# Substitutions in a minibinder against human glutaredoxin-3

The binder covers a patch of the thioredoxin domain of human glutaredoxin-3 where a glutamate-bearing helical stretch meets two loops, one carrying a tryptophan.

Target sequence: AAGAAEAAVAAVEEVGSAGQFEELLRLKAKSLLVVHFWAPWAPQCAQMNEVMAELAKELPQVSFVKLEAEGVPEVSEKYEISSVPTFLFFKNSQKIDRLDGAHAPELTKKVQRHAS

Starting 91-residue minibinder: VDWAGLSRRERRELRARLRVKGRLLIEWLRIARKDRRKARRAGLGPESSIAGDEDLIALIQQALEFFREVPSPEFAEAAAEFRRALAEVRQ

Predicted structure:
Amino acid sequence: AAGAAEAAVAAVEEVGSAGQFEELLRLKAKSLLVVHFWAPWAPQCAQMNEVMAELAKELPQVSFVKLEAEGVPEVSEKYEISSVPTFLFFKNSQKIDRLDGAHAPELTKKVQRHAS
Amino acid sequence: VDWAGLSRRERRELRARLRVKGRLLIEWLRIARKDRRKARRAGLGPESSIAGDEDLIALIQQALEFFREVPSPEFAEAAAEFRRALAEVRQ
């Protein structure tokens, strides 16, 4: 079995609730967790999901998830998600970085920088 | 949106979802308009923008319908802004 399979059943898991999100922060506290806040009506989000899926294959030690921003409003409002796509970066259950907008090169740089 | 039969908690959650959606639509449209104006000032075609004219018109129309269905002072103000935006794109 590939290392990506042990880290996740799929390359990029979707988070559907605030409870699920809080559990992931705890379970993935020891490694980098990257959360993509997205919306289906925003075309740039599909492009960034593809970028994130490739990064997940290249960096199996990094956890990548996505969260439909309007579907989990408690989380979206807590982190002041005002646009999509937005990426939040977590370690030790704490937000350590943020990227607003569809900036694939910067996403890649930030993921590589924060990965152990 | 069907409010009848929802619990107090469910109504609160639905309001939050609609609030988030409305704010995301507003910001996306504002960003797309800025990007389109920047491209036009630079002499670039619509493909250098995050949305082409047809996609922008369609999303503005969907947003205006959403704002009509989910009234708030914030969304009423946005609706006025985006009616003007729609006229601009069609010119």

All structures and changes in binding are computed, and none is confirmed by measurement. Each variant is built on and compared with the parent sequence, the best design up to that point. Substitutions are carried forward only where stated.

## 1. R17→D + L24→R

In the binder's first helix, R17 touches target E70 and P73, while L24 lies against target W41 and S82–V84. The predicted effect on affinity is strongly detrimental. No reliable pose emerges. Placing a charge against the nonpolar W41 and V84 is a plausible cause, as is bringing an aspartate near E70.

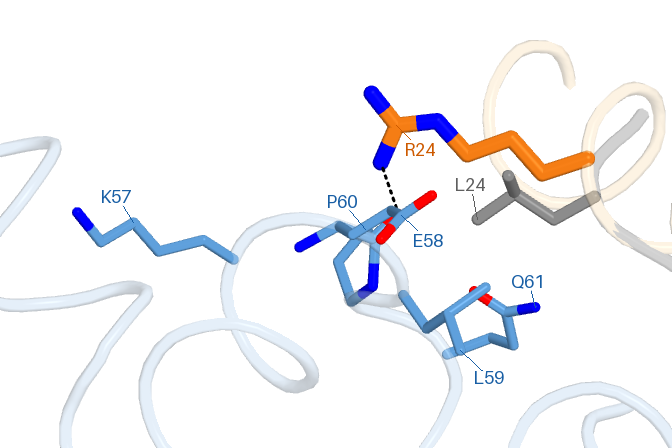
L24→R near target K57–Q61, with the parent overlaid on the new pose (old side chain gray, new orange, target residues blue). The close-ups each come from a single predicted structure, whose polar contacts are dashed; the text goes by what most predictions agree on, which may be fewer bonds.

## 2. R17→F + R19→K

Binder R17 rests on target E70 and P73, and R19 forms a salt bridge with target E77. This variant is predicted to underperform the parent sequence. F17 keeps only E70 and K19 scarcely reaches E77. Binder K21 gains a bridge to E70, which apparently does not compensate.

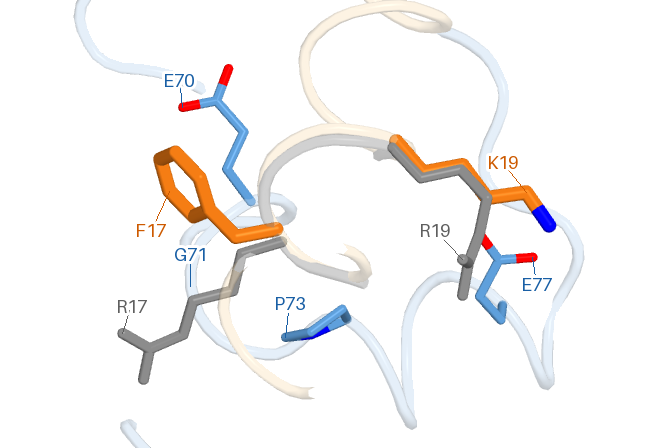
R17→F + R19→K with target E70, P73 and E77.

## 3. R23→E + I50→S

Binder R23 grazes target E77 and S82, while loop residue I50 contacts target Q44 and hydrogen-bonds to it through the backbone. We expect weaker binding than the parent's. E23 only brushes S82, and S50 loses Q44. Either the lost loop contact or the added negative charge near E77 could be responsible.

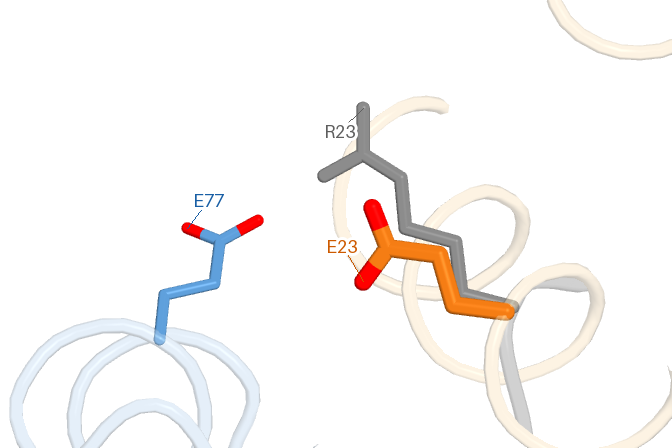
R23→E with target E77.

## 4. Q61→E + R83→E

Binder Q61 and R83, in the second and third helices, have no stable target contact. The variant is classed as affinity-neutral by prediction. Neither glutamate engages the target, which probably explains the tolerance.

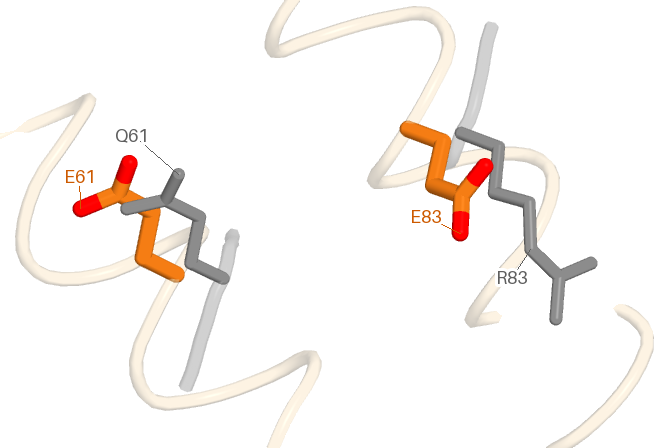
Q61→E + R83→E, with no target residue close enough to draw.

## 5. R19→L + E27→A

Binder R19 pairs with target E77, and E27 touches target S82. The computed effect on affinity is severely detrimental. The binder has no dependable pose. Leucine cannot form the salt bridge, a likely cost, although its effect is not separated from that of A27.

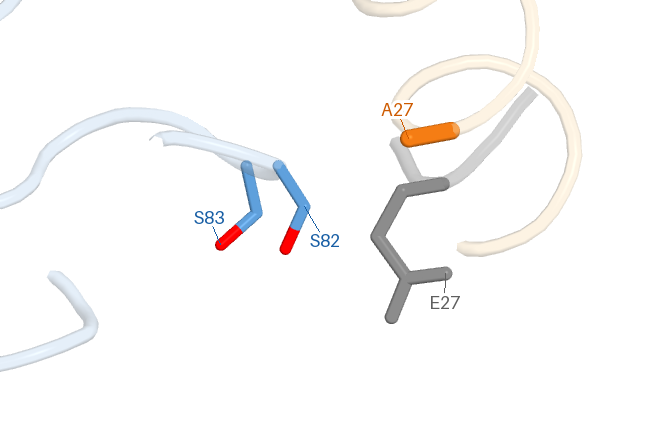
E27→A with target S82 and S83.

## 6. V20→Q + W28→R

Binder V20 sits against target E70, P73 and E77, while W28 contacts target W41 and hydrogen-bonds to Q44. This binder is predicted to fall far short of the parent sequence. The pose shifts: Q20 bonds to the backbone of target I81, R28 retains only W41, and the P73 contacts and R19's bridge disappear. A longer, polar residue may fit poorly in the valine's place.

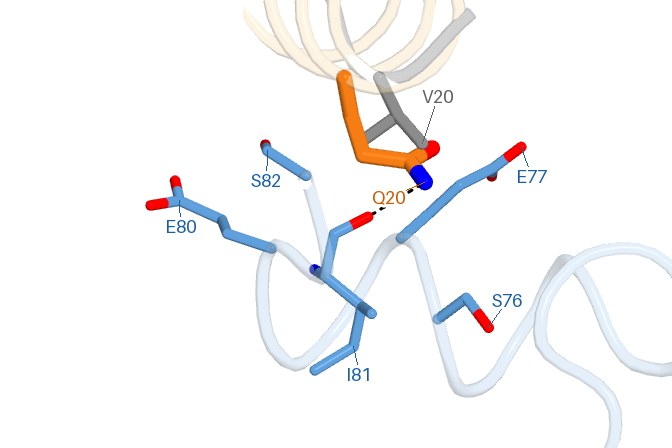
V20→Q with target E77, E80 and I81, the parent overlaid on the new pose.

## 7. V20→I + K21→R

Binder V20 contacts target E70, P73 and E77, and K21 also touches E70. We expect binding on par with the parent's. I20 keeps the same partners, suggesting room for a slightly larger branched side chain. R21 adds a salt bridge to E70, without evident net benefit.

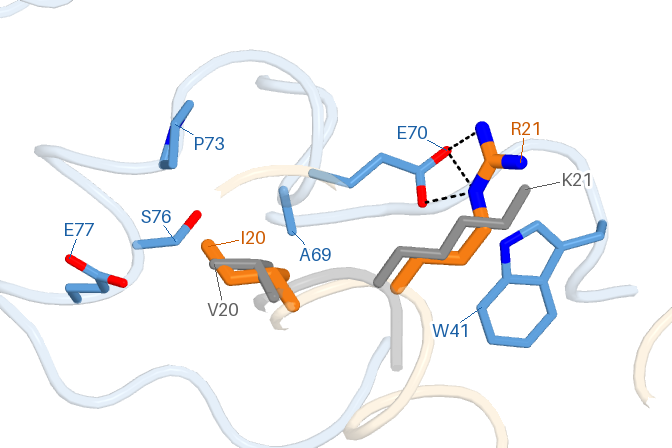
V20→I + K21→R with target E70, P73 and E77.

## 8. E27→G + W28→N

Binder E27 lies on target S82, and W28 spans target W41 and Q44. The prediction classes this variant as affinity-enhancing, and it becomes the parent sequence. G27 makes only faint contact, while N28 touches target W41, S83 and V84 and hydrogen-bonds to the V84 backbone. Binder R23 gains a bridge to target E77. Together, the smaller residues may let the helix settle closer to the target loop.

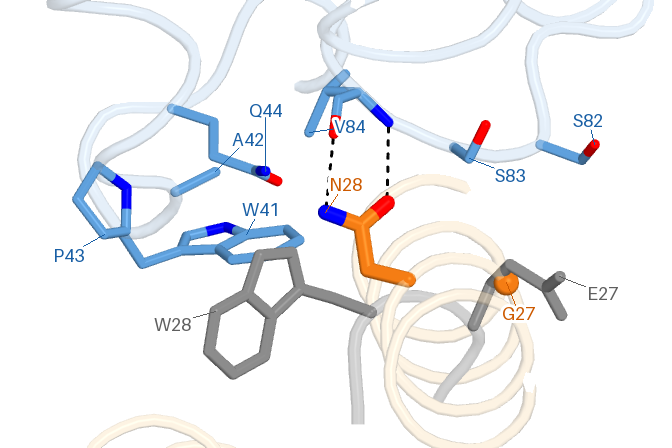
E27→G + W28→N with target W41, Q44 and S82–V84.

## 9. E13→K + V20→N

Binder E13 has no lasting contact, and V20 now meets target P73, S76 and E77. The modelled effect on affinity is detrimental. K13 stays unengaged, and N20 hydrogen-bonds to the backbone of target A69 and E70. Binder A16 and R17 lose P73 and R19 loses its bridge, so the new bonds may come at the expense of the helix's fit.

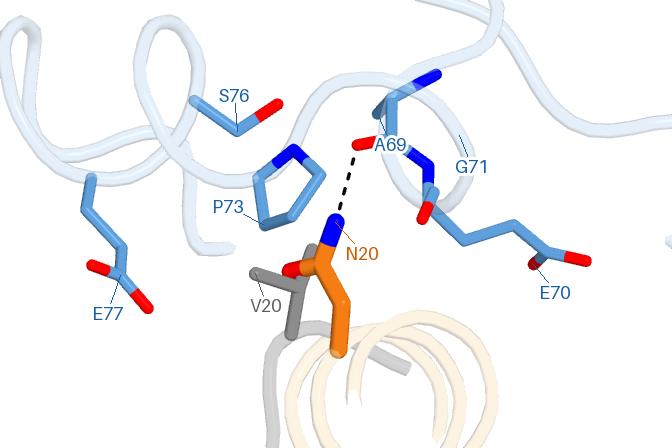
V20→N with target A69, E70 and P73.

## 10. A32→Y + R33→V

Neither A32 nor R33, in the binder's first helix, consistently touches the target. This variant is predicted to underperform the parent sequence by a wide margin. No pose is modelled with confidence, and the contacts do not explain the loss.

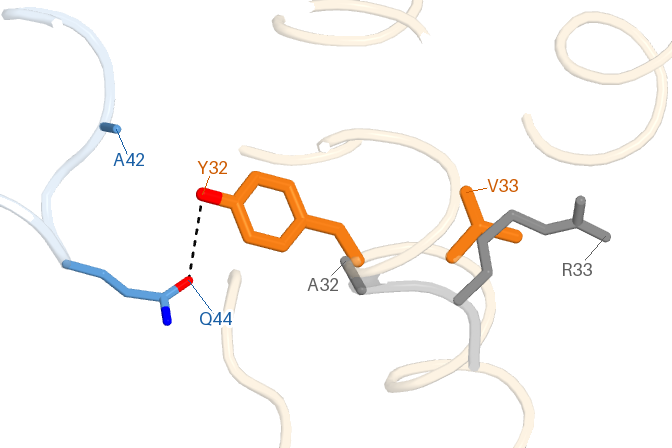
A32→Y + R33→V with target A42 and Q44.

## 11. N28→V + Q62→M

Binder N28 contacts target W41, S83 and V84, and second-helix Q62 grazes W41. Expected binding is about level with the parent's. V28 keeps those partners without the backbone hydrogen bond, and M62 settles against W41. Either that bond matters little or the methionine offsets its loss.

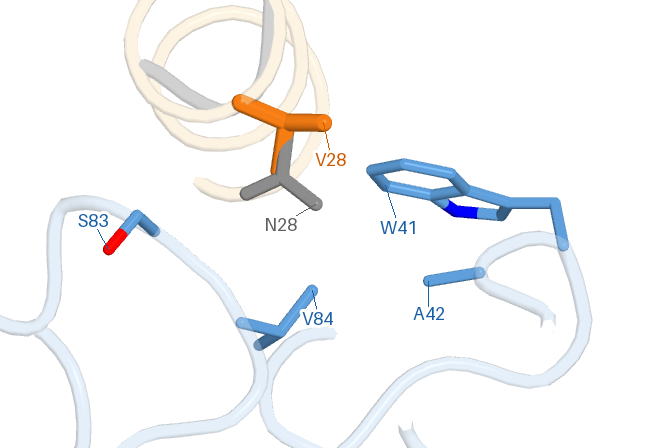
N28→V with target W41, S83 and V84.

## 12. A32→Y + Q62→M

Binder A32 has no stable partner, and Q62 only skims target W41. The predicted classification is slightly affinity-enhancing, and both substitutions join the parent sequence. Y32 and binder D55 hydrogen-bond to target Q44, and M62 lies on W41, although R23's bridge is lost. Flexible, nonpolar methionine plausibly suits the tryptophan ring, but neither substitution is tested alone. Y32 is evidently tolerable in this setting, despite variant 10.

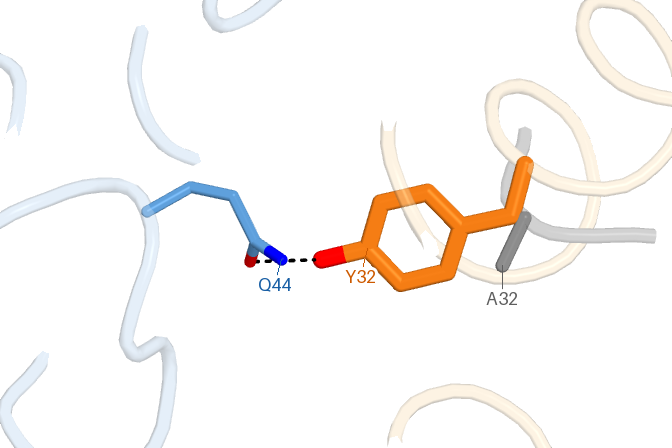
A32→Y with target Q44.

## 13. R33→I + D55→Q

Binder R33 lacks a steady contact, while second-helix D55 hydrogen-bonds to target Q44. The predicted effect on affinity is slightly beneficial, and both substitutions are carried forward. I33 stays off the target and Q55 brushes target P43. Both recent Q44 hydrogen bonds vanish as binder Y32 and L59 come to rest on P43. Nonpolar contact with the proline may be worth a little more than those bonds.

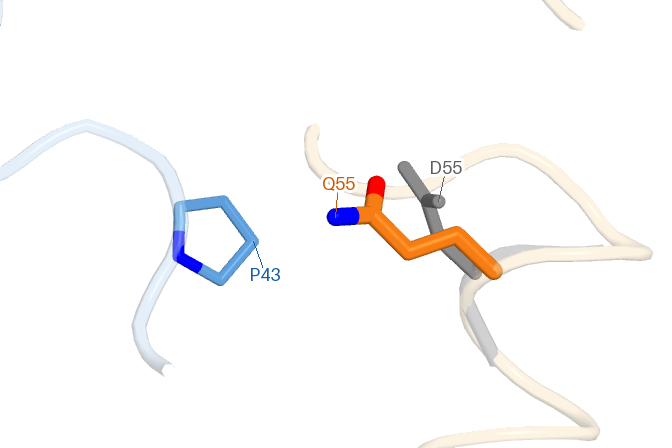
D55→Q with target P43, the parent overlaid on the new pose.

## 14. R19→H + L59→Y

Binder R19 bridges to target E77, and L59 touches target P43. In the prediction, this binder underperforms the parent sequence. H19 hardly reaches E77, and R23's bridge also goes. Y59 keeps P43, but binder Y32 loses it. Shorter, mostly neutral histidine is probably a poor partner for E77, though the bulkier Y59 may contribute.

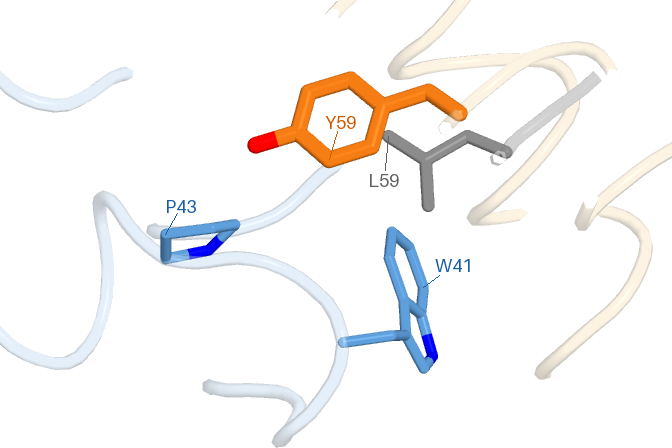
L59→Y with target W41 and P43.

## 15. V20→W + N28→L

Binder V20 contacts target P73, S76 and E77, and N28 contacts target W41, S83 and V84. We expect far weaker binding than the parent's. The binder adopts a different pose, with W20 on target E58 and L28 on target E54, L55 and T108. Tryptophan is probably too large for the original site, and leucine cannot supply N28's hydrogen bond.

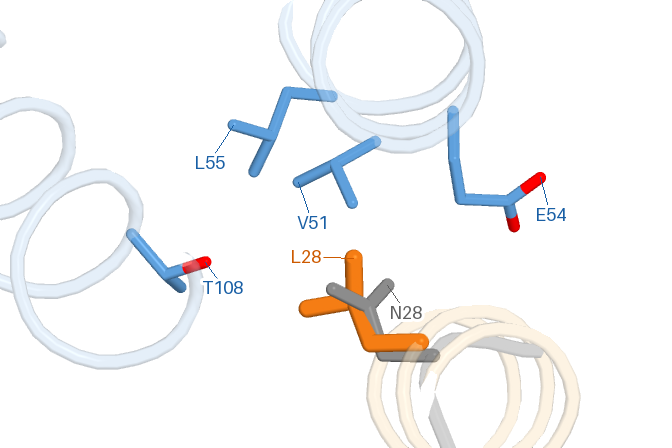
N28→L with target E54, L55 and T108, the parent overlaid on the new pose.

## 16. R17→Y + I50→T

Binder R17 touches target P73, and I50 touches target Q44. The computed classification is affinity-neutral. Y17 moves to target E70, which also forms a bridge with binder K21. T50 retains Q44, perhaps because threonine branches as isoleucine does.

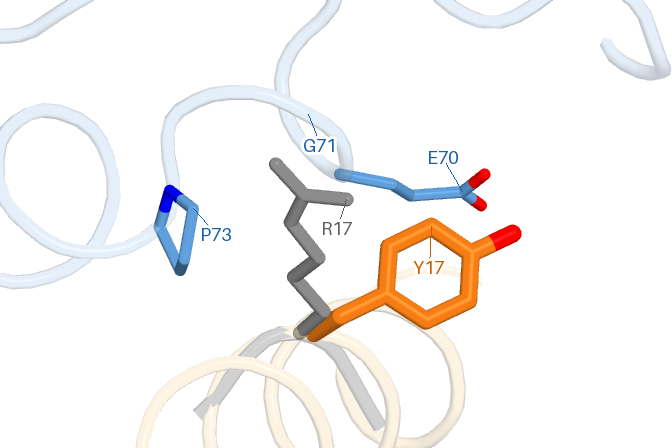
R17→Y with target E70, G71 and P73.

## What this target wants from a binder

The best design is variant 13, which carries E27→G + W28→N + A32→Y + R33→I + D55→Q + Q62→M. It is predicted to bind far better than the start, and its interface is modelled with confidence.

Final sequence: VDWAGLSRRERRELRARLRVKGRLLIGNLRIYIKDRRKARRAGLGPESSIAGDEQLIALIQMALEFFREVPSPEFAEAAAEFRRALAEVRQ

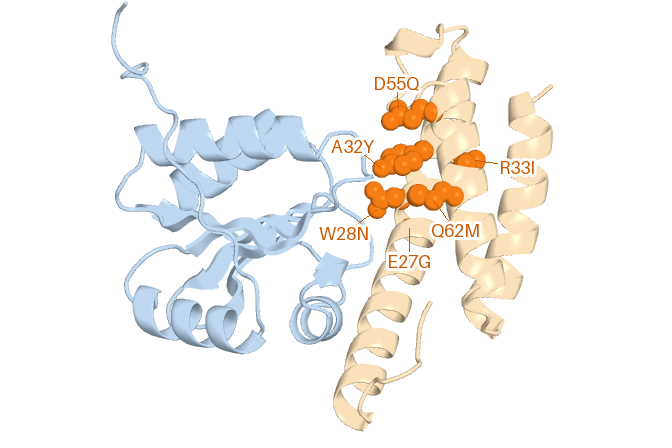
The final complex, with the target pale blue, the binder pale orange and side chains that differ from the start as orange spheres.

Along the target's helical stretch, the predictions favor a modest, branched nonpolar residue at binder position 20 and arginines at 19 and 23 facing target E77. Around target W41 and I81–V84, they favor keeping binder L24 and pairing G27 with a compact residue at 28, while L25 and M62 add nonpolar cover on W41. Binder Y32 and L59 on target P43, and a branched residue at 50 against target Q44, complete the interface.

The predictions disfavor variants that replace binder R19, put a polar or very bulky residue at 20, or introduce a charge at 24. Extra hydrogen bonds and salt bridges do not reliably improve predicted binding. Because every variant changes two positions, these preferences remain inferences.